Mutations in a nanobody against a Gemella thioesterase-like protein

Target sequence: MNIEINKEFKQNYLVQDNNTAKFMGSGDLEVLATPSLVAFMENTAKNYLNTFLSDELGSVGSNININHLAPTLVGKEITVQGKITDIIKEKIIIFSLEAFEADKKIGDATHTRVIINNEKFLNKLS

Starting nanobody (VHH) sequence: QVQLVETGGGLVQPGGSLRLSCTASGFPYKIQYMTWYRQAPGKQRELVAVIDTRDGIPNYTDSVRGRFTISRDNTKNMVYLQMNSLKPEDTAVYYCNVAFFDSWGQGTQVTVSS

In silico complex, binder last:
């Protein structure tokens, strides 16, 4: 792997009705749910890591520690921006992630992903 | 060379349809997340539609939902934006992009005359 530590990456999302706390059951309001923000952040980290992995490899999340700092309405664009801050034994990947609605920071997280062989990982579960 | 090329724009009457195409070539990685943006005169570029190519679930800005459809052809590394029921406020230069790519193509002009 030729991953650069601290190189910035980003991916953009549109907040939909099915991303709200009310829809997901994690809250009562029609605002972006914290679990949906977690999903956006994980999706961004997974997709970035996948650009360095062969097809048989993937990753699984083992930790995410998030601060959800501001609410977001349906129809708004969110930017998830991140970087890889550490790589342990070429297998454990540590991310720093932030989320923005325009210039407004709406959250941040640290996230850990573990590189796996997709087929072998699933076979061990059956 | 890494390139994004948008085609399919044009002049159309209100209520008309256009199909935009984006050809992505030369990328050293599997493309997993593709977007369409648009920029109207004097406005900032805005996100219009996204598609995550692994689950195929599209998302749209509210102003185009139900009228625009994003889709892709994995065999040709192409993404499309089918635009139906076009309105004058849809007039803009349309750009495609892929996740983690920092450059833009020339875009394709869509003009909806009233």
């Amino acid at each position: 792997m030729n991953i650069e530590i601290n190189k910035e990456f980003k991916q953009n999302y549109l907040v939909q009705d099915n991303n709200t706390a009310k829809f997901m059951g994690s809250g009562d309001l029609e605002v972006l749910a914290t679990p949906s923000l977690v999903a956006f952040m994980e999706n961004t980290a997974k997709n970035y890591l996948n650009t360095f992995l062969s097809d048989e490899l993937g990753s699984v999340g083992s930790n995410i520690n998030i601060n959800h700092l501001a609410p977001t309405l349906v129809g708004k664009e969110i930017t998830v921006q991140g970087k890889i801050t550490d790589i342990i034994k070429e297998k454990i990947i540590i991310f720093s992630l932030e989320a923005f609605e325009a210039d407004k920071k709406i959250g941040d997280a640290t996230h850990t992903r573990v590189i796996i062989n997709n087929e072998k990982f699933l076979n061990k579960l059956s | 060379q890494v390139q994004l090329v948008e085609t399919g724009g044009g002049l159309v009457q209100p209520g008309g349809s256009l199909r935009l195409s984006c050809t992505a070539s030369g990328f050293p990685y599997k493309i997993q997340y593709m977007t369409w943006y648009r920029q109207a005169p004097g406005k900032q570029r805005e996100l219009v539609a996204v598609i995550d190519t692994r689950d195929g679930i599209p998302n749209y800005t509210d102003s185009v939902r139900g009228r625009f459809t994003i889709s892709r052809d994995n065999t040709k590394n192409m993404v499309y934006l089918q635009m139906n029921s076009l309105k004058p406020e849809d007039t803009a230069v349309y750009y495609c992009n892929v996740a983690f790519f920092d450059s833009w193509g020339q875009g394709t002009q869509v003009t909806v005359s009233s």

The target was a fluoroacetyl-CoA-specific thioesterase-like domain-containing protein from Gemella, or possibly one domain of it. The site consisted mainly of a target strand (Phe9 to Leu14), the nearby loop residue Gln16 and a helix face (Asn43 to Thr51). The nanobody met it with its framework and all three binding loops, CDR1 to CDR3. Numbering was sequential along each chain and followed no antibody scheme.

Every binding outcome was calculated from a predicted structure, and nothing was measured. Each variant was made from and compared with the reference, the best design so far, which at first was the starting nanobody.

1. Methionine in place of Tyr29, arginine in place of Lys30 and serine in place of Tyr33, all in CDR1, greatly reduced predicted binding. Tyr29 had rested on target Thr51, and Lys30 had grazed target Asp55. Tyr33 had lain against target Gln11 and Tyr13 while hydrogen bonding to the Asn12 backbone. The variant could not be placed reliably, and no single mutation could be blamed.

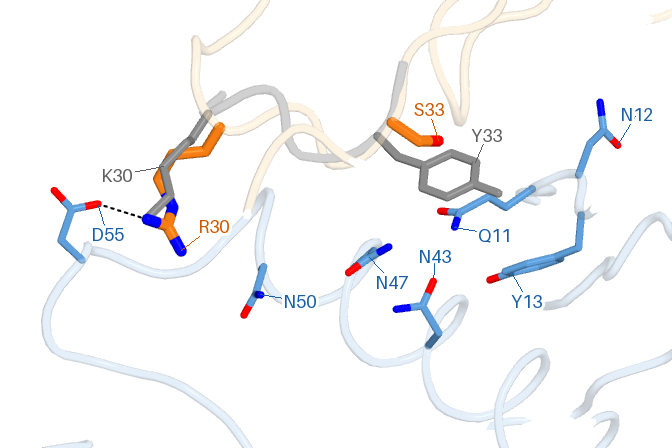
Serine for Tyr33 and arginine for Lys30 (old side chains gray, new ones orange), with target residues including Gln11, Asn12, Tyr13 and Asp55 in blue. The close-ups each come from a single predicted structure, whose polar contacts are dashed; some don't hold up in repeat predictions, and the text doesn't count them.

2. With valine in place of Ala99 in CDR3, the modelled interaction got much weaker. Both residues touched target Gln11. Binder Gln32 gained contact with target Asn47, but hydrogen bonds were lost from Tyr33 to the target Asn12 backbone and from Asp52 to target Asn43. The branched side chain may have nudged the binder out of position.

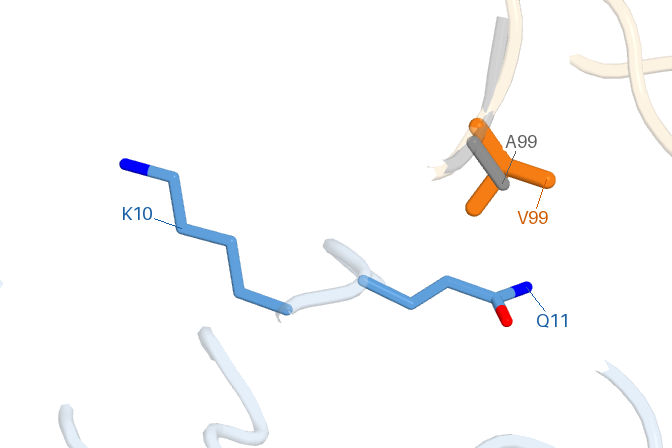
Valine for Ala99, beside target Lys10 and Gln11.

3. Leucine in place of Tyr33 came out behind in the prediction. It kept the contact with target Gln11 but lost Tyr13 and the bond to the Asn12 backbone, which a hydrocarbon side chain cannot make. Binder Asp52 also lost its bond to target Asn43.

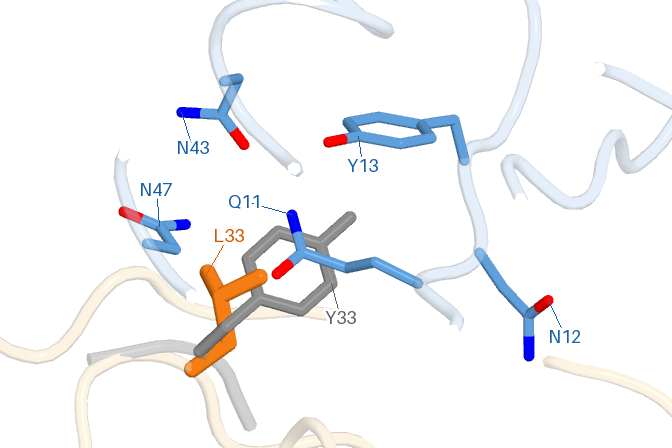
Leucine for Tyr33, with target Gln11, Asn12 and Tyr13.

4. Tyrosine in place of Lys30, serine in place of Tyr33 and isoleucine in place of Asn59 were together strongly disfavored by the calculation. Asn59, in CDR2, had lain against target Gln16. No dependable complex emerged. Serine was probably too short to do the work of Tyr33, though its effect was not isolated.

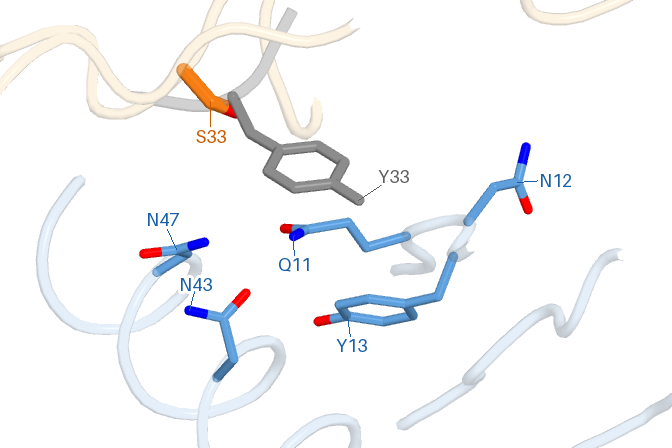
Serine for Tyr33, with target Gln11, Asn12, Tyr13, Asn43 and Asn47.

5. Valine in place of Phe100 in CDR3 sharply reduced predicted binding. The ring had bridged Phe9 and Lys10 on the target strand and Asn47, Tyr48 and Thr51 on the helix. The variant had no trustworthy pose, but valine, although hydrophobic, was presumably too small to span that space.

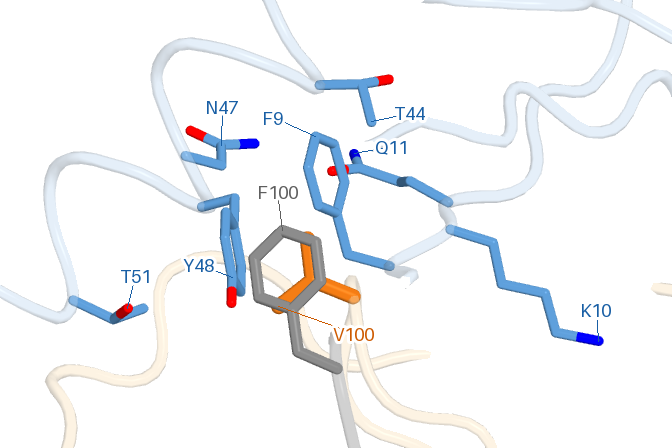
Valine for Phe100, among target Phe9, Lys10, Asn47, Tyr48 and Thr51.

6. A variant with serine in place of Tyr29, aspartate in place of Asn59 and tyrosine in place of Phe100 fell far behind in the prediction. Its placement was too uncertain to read contacts. It had altered the partners of target Thr51, Gln16 and the Phe9 and Tyr48 patch at once, so the added hydroxyl at 100 could not be judged separately.

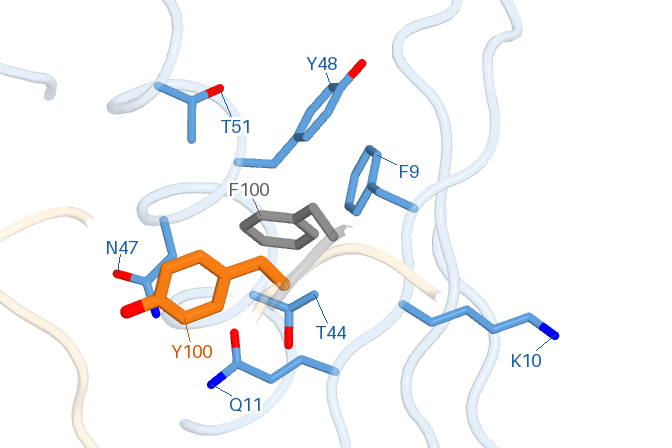
Tyrosine for Phe100, among target Phe9, Lys10, Asn47, Tyr48 and Thr51.

7. Serine in place of Phe100 made the modelled interaction far weaker. No reliable binding arrangement was found. A small polar side chain could hardly reproduce the ring's packing against target Phe9 and Tyr48, and together with the valine result this suggested a need for a large hydrophobic group.

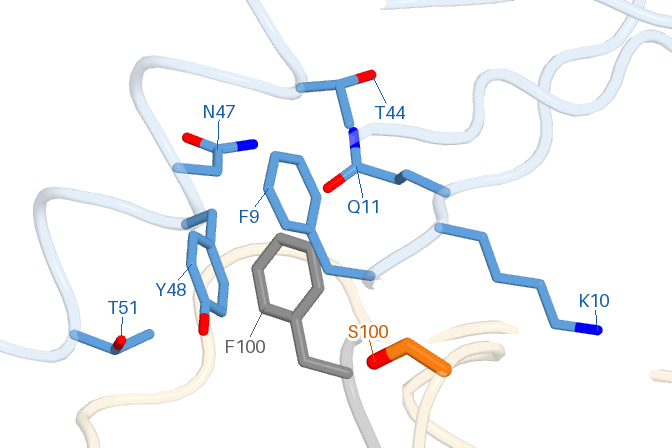
Serine for Phe100, laid onto the reference pose, with target Phe9, Tyr48 and Thr51.

8. The calculation strongly disfavored asparagine in place of Tyr29, threonine in place of Asn59 and asparagine in place of Ala99. The original residues had touched target Thr51, Gln16 and Gln11, respectively, and the new contacts could not be established. Crowding at 99 would fit variant 2, but either other mutation could have contributed.

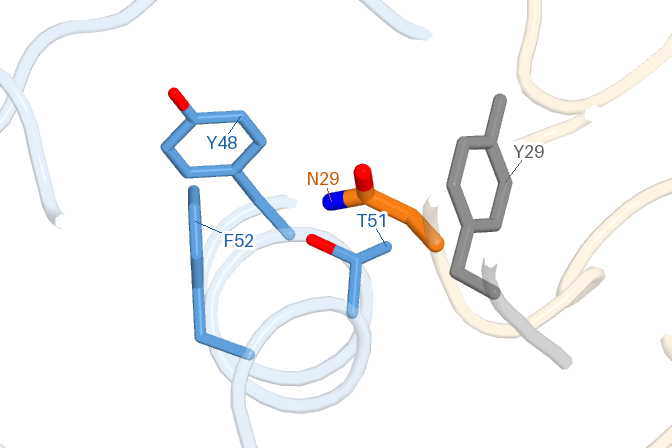
Asparagine for Tyr29, laid onto the reference pose, with target Tyr48, Thr51 and Phe52.

9. Phenylalanine in place of Tyr33 greatly reduced predicted binding. The ring still lay against target Gln11 and Tyr13, but the hydrogen bond to the Asn12 backbone disappeared with the hydroxyl. This pointed to the polar tip as an important part of tyrosine here. The contacts did not explain why leucine had cost less.

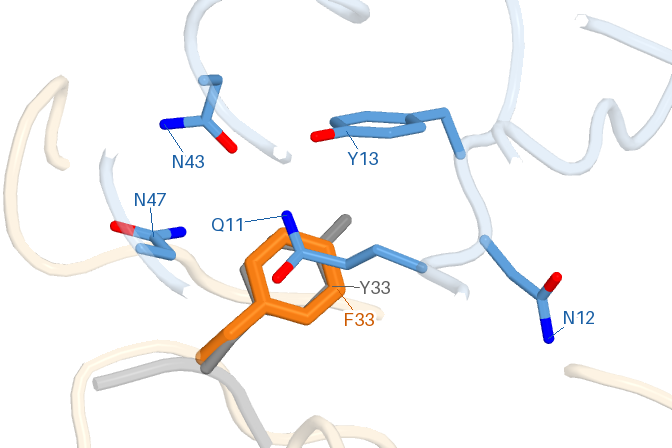
Phenylalanine for Tyr33, with target Gln11, Asn12 and Tyr13.

10. Aspartate in place of Asn59, this time alone, came out far behind in the prediction. Asparagine had rested against target Gln16, whereas the variant found no convincing position. Because the two side chains are nearly the same shape, the negative charge or the loss of the amide hydrogen bond donor was the likely cause.

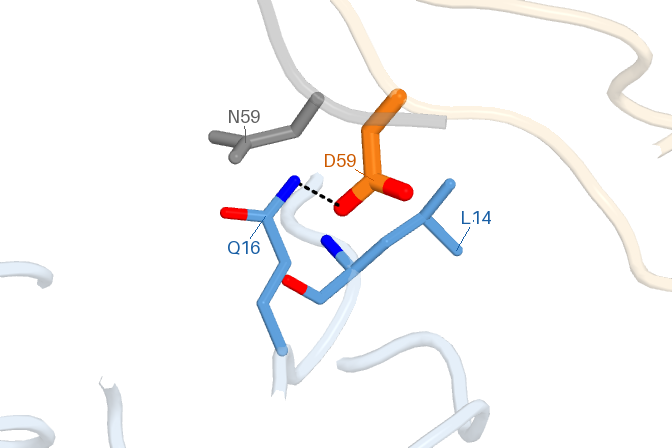
Aspartate for Asn59, beside target Leu14 and Gln16.

11. With phenylalanine in place of Tyr33, threonine in place of Asp52 and tyrosine in place of Arg54, the modelled interaction got much weaker. In CDR2, Asp52 had bonded to target Asn43 and Arg54 had only brushed target Asn50. The new pose was unreliable. Phenylalanine at 33 had already been costly alone, so little could be inferred about the other two mutations.

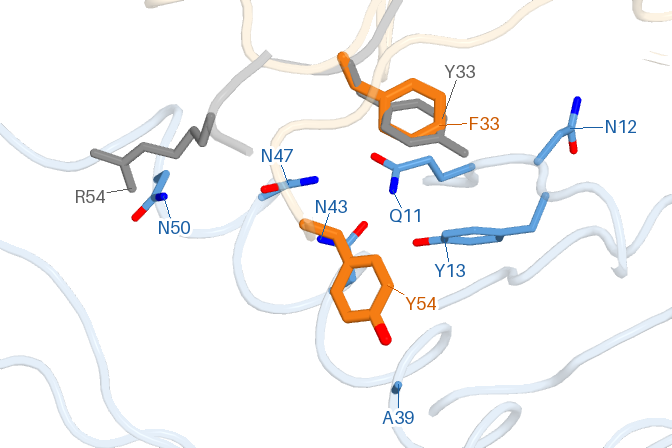
Phenylalanine for Tyr33 and tyrosine for Arg54, with target Gln11, Asn12, Tyr13, Asn43 and Asn50.

12. Glycine in place of the binder's Asp55 in CDR2 improved predicted binding, and this variant became the reference. Neither residue made a lasting contact with the target. However, binder Asp52 gained a salt bridge to target Lys46 and a hydrogen bond to Asn47, and binder Asn59 bonded to the target Leu14 backbone. Framework Arg65 lost its bond to target Gln16. Glycine's backbone freedom, or the removal of a charge, may have let the loop settle better.

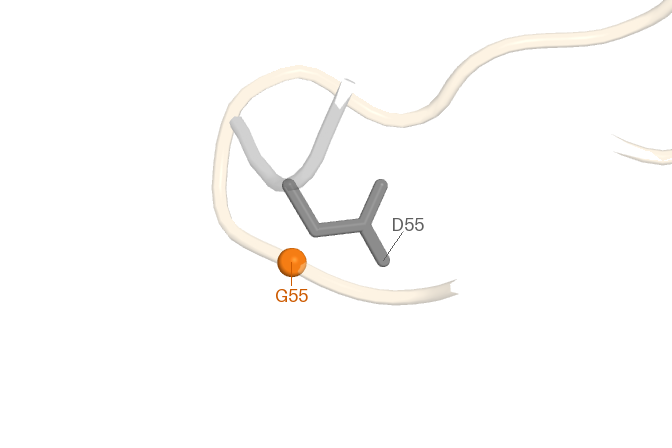
Glycine for binder Asp55, with no target residue near enough to draw.

13. Serine in place of Asn59 was favored by the calculation and was carried forward with Gly55. In the previous reference, asparagine had touched target Gln16 and hydrogen bonded to Asn19 and the Leu14 backbone. Serine simply sat against Leu14 and Gln16. Binder Asp52 lost its links to target Lys46 and Asn47, and Arg65 lost a salt bridge to target Asp17. These contact changes, mostly losses, did not explain the gain.

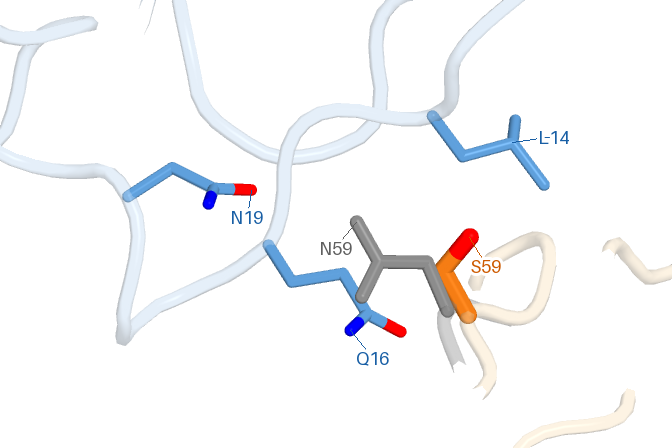
Serine for Asn59, with target Leu14, Gln16 and Asn19.

14. Glutamine in place of Tyr33, phenylalanine in place of Ile57 and asparagine in place of Phe101 came out ahead in the prediction, and all three entered the reference. Gln33 gave up target Tyr13 but kept Gln11 and the bond to the Asn12 backbone, its amide plausibly standing in for the hydroxyl. Neither Phe57 in CDR2 nor Asn101 in CDR3 touched the target consistently. Binder Lys30 gained a salt bridge to target Asp55, Asp52 regained target Lys46 and Asn47, and Gln32 lost packing against target Asn50. The gain could not be assigned to one mutation.

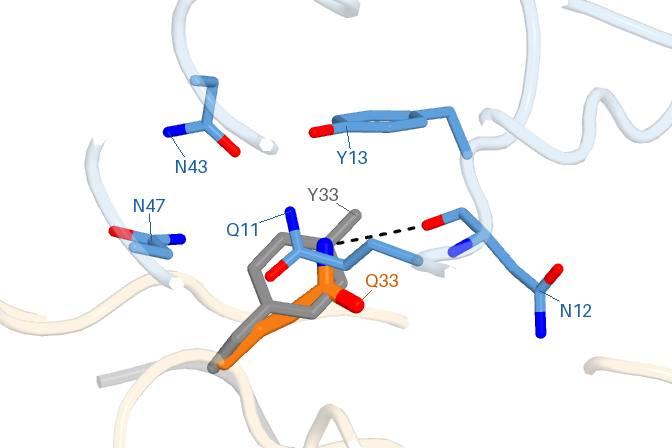
Glutamine for Tyr33, with target Gln11, Asn12, Tyr13, Asn43 and Asn47.

15. Serine in place of both Gln32 and Gln33, with leucine in place of Asp52, greatly reduced predicted binding. Ser32 still touched target Asn47 but lost the bond to Asn50, and Ser33 lost the bond to the target Asn12 backbone. Leu52 met target Tyr13 and bonded to Asn43 and Asn47 through its own backbone, but had no charge to pair with Lys46. Binder Ala99 and Phe100 both lost target Gln11. The missing polar side-chain contacts probably outweighed the new packing.

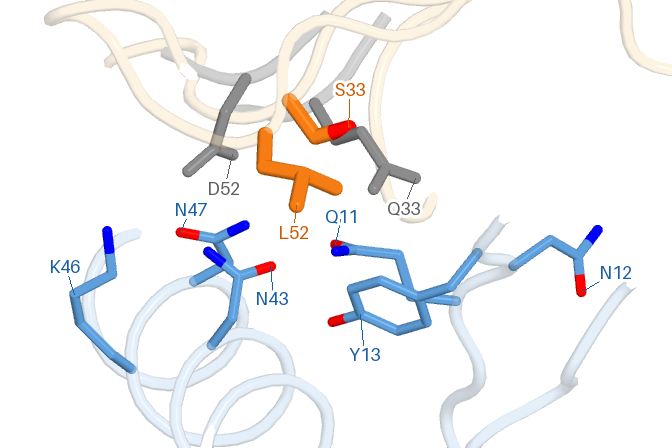
Leucine for Asp52 and serine for Gln33, with target Gln11, Asn12, Tyr13, Asn43, Lys46 and Asn47.

16. Methionine in place of Ser59 left predicted binding essentially unchanged, so the reference kept serine. Where serine now touched only target Gln16, the longer methionine also reached Tyr13, Leu14 and Phe40. Binder Gln33 lost its bond to the target Asn12 backbone, which may have offset the added hydrophobic contact.

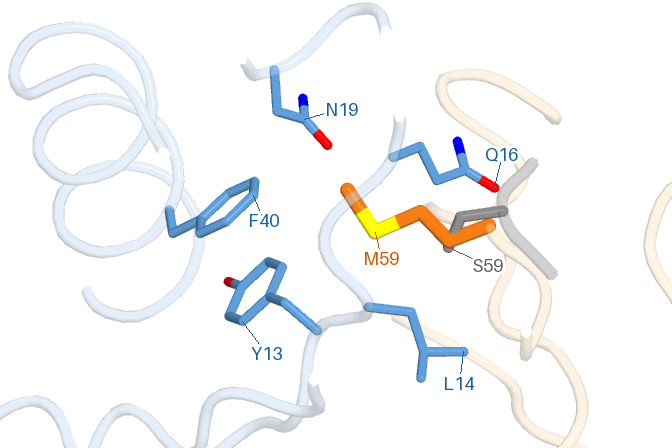
Methionine for Ser59, with target Tyr13, Leu14, Gln16 and Phe40.

17. Glutamate in place of Lys30 weakened the modelled interaction. Lysine had formed a salt bridge with target Asp55, and glutamate instead put a negative charge near that carboxylate. Trading attraction for repulsion was the likely explanation.

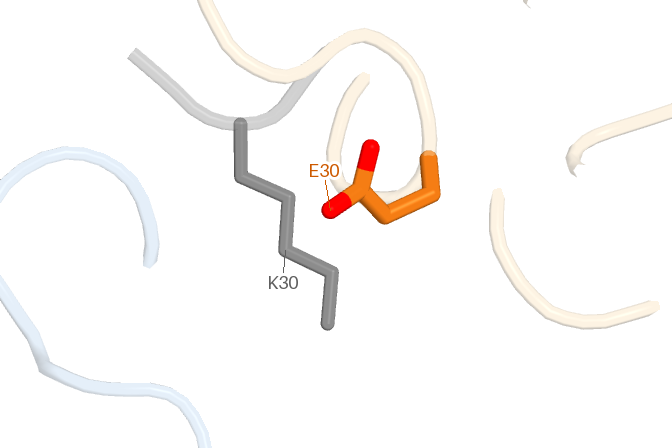
Glutamate for Lys30, with the old binder laid onto the new pose and no target residue near enough to draw.

18. Glutamate in place of Asp52, lysine in place of Arg54 and asparagine in place of Ser59 were disfavored by the calculation. Glu52 kept the bond to target Asn47 but lost Asn43 and Lys46. Position 54 had no stable contact before or after, and position 59 stayed against target Gln16. Binder Gln32 and Thr61 gained packing against target Asn50 and Leu14, respectively, while Gln33 lost its bond to the target Asn12 backbone. The longer acid may have fitted poorly, but the variant also reversed an earlier favorable mutation at 59.

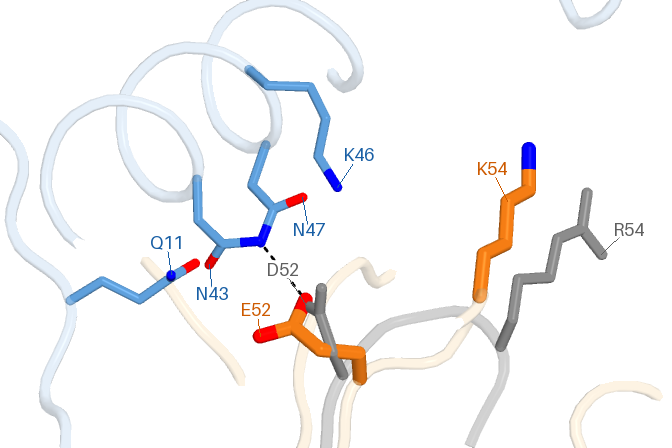
Glutamate for Asp52 and lysine for Arg54, with target Gln11, Asn43, Lys46 and Asn47.

The best design overall was variant 14, which carried Gln33, Gly55, Phe57, Ser59 and Asn101. Its predicted binding was far better than that of the starting nanobody, and its interface was modelled with confidence.

Final sequence: QVQLVETGGGLVQPGGSLRLSCTASGFPYKIQQMTWYRQAPGKQRELVAVIDTRGGFPSYTDSVRGRFTISRDNTKNMVYLQMNSLKPEDTAVYYCNVAFNDSWGQGTQVTVSS

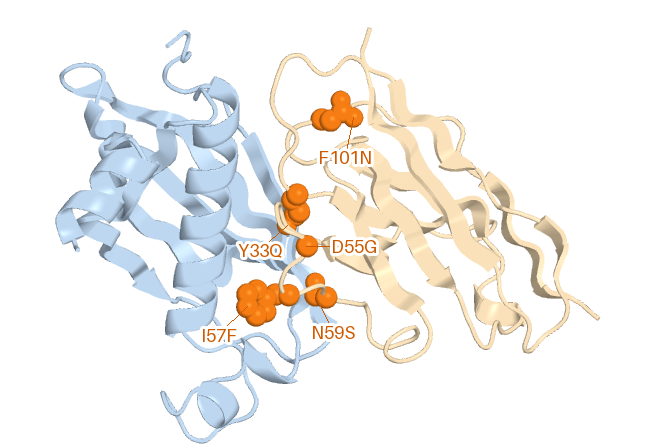
The whole final complex, with the target pale blue, the binder pale orange and the side chains that differ from the start as orange spheres.

Against this target, the predictions favored a large hydrophobic ring at binder position 100, where phenylalanine bridged strand and helix, with a small alanine beside it at 99. Position 33 appeared to need a polar side chain long enough to bond to the target Asn12 backbone, as tyrosine and glutamine did. The favored charges complemented the target's, with Lys30 facing target Asp55 and Asp52 facing target Lys46, Asn43 and Asn47, although position 52 was never changed alone. Glycine was preferred at binder position 55 despite making no steady contact, and neutral serine or methionine suited 59.

The rest of the modelled interface was not tested residue by residue. Binder Tyr29 and Gln32 met the target helix, while framework Tyr37, Leu47 and Tyr60 between them held target Asn12, Leu14, Gln16 and Glu77.

The predictions argued against shrinking Phe100, adding a branched side chain at 99, putting a purely hydrophobic residue at 33, or placing a negative charge at 30 or 59.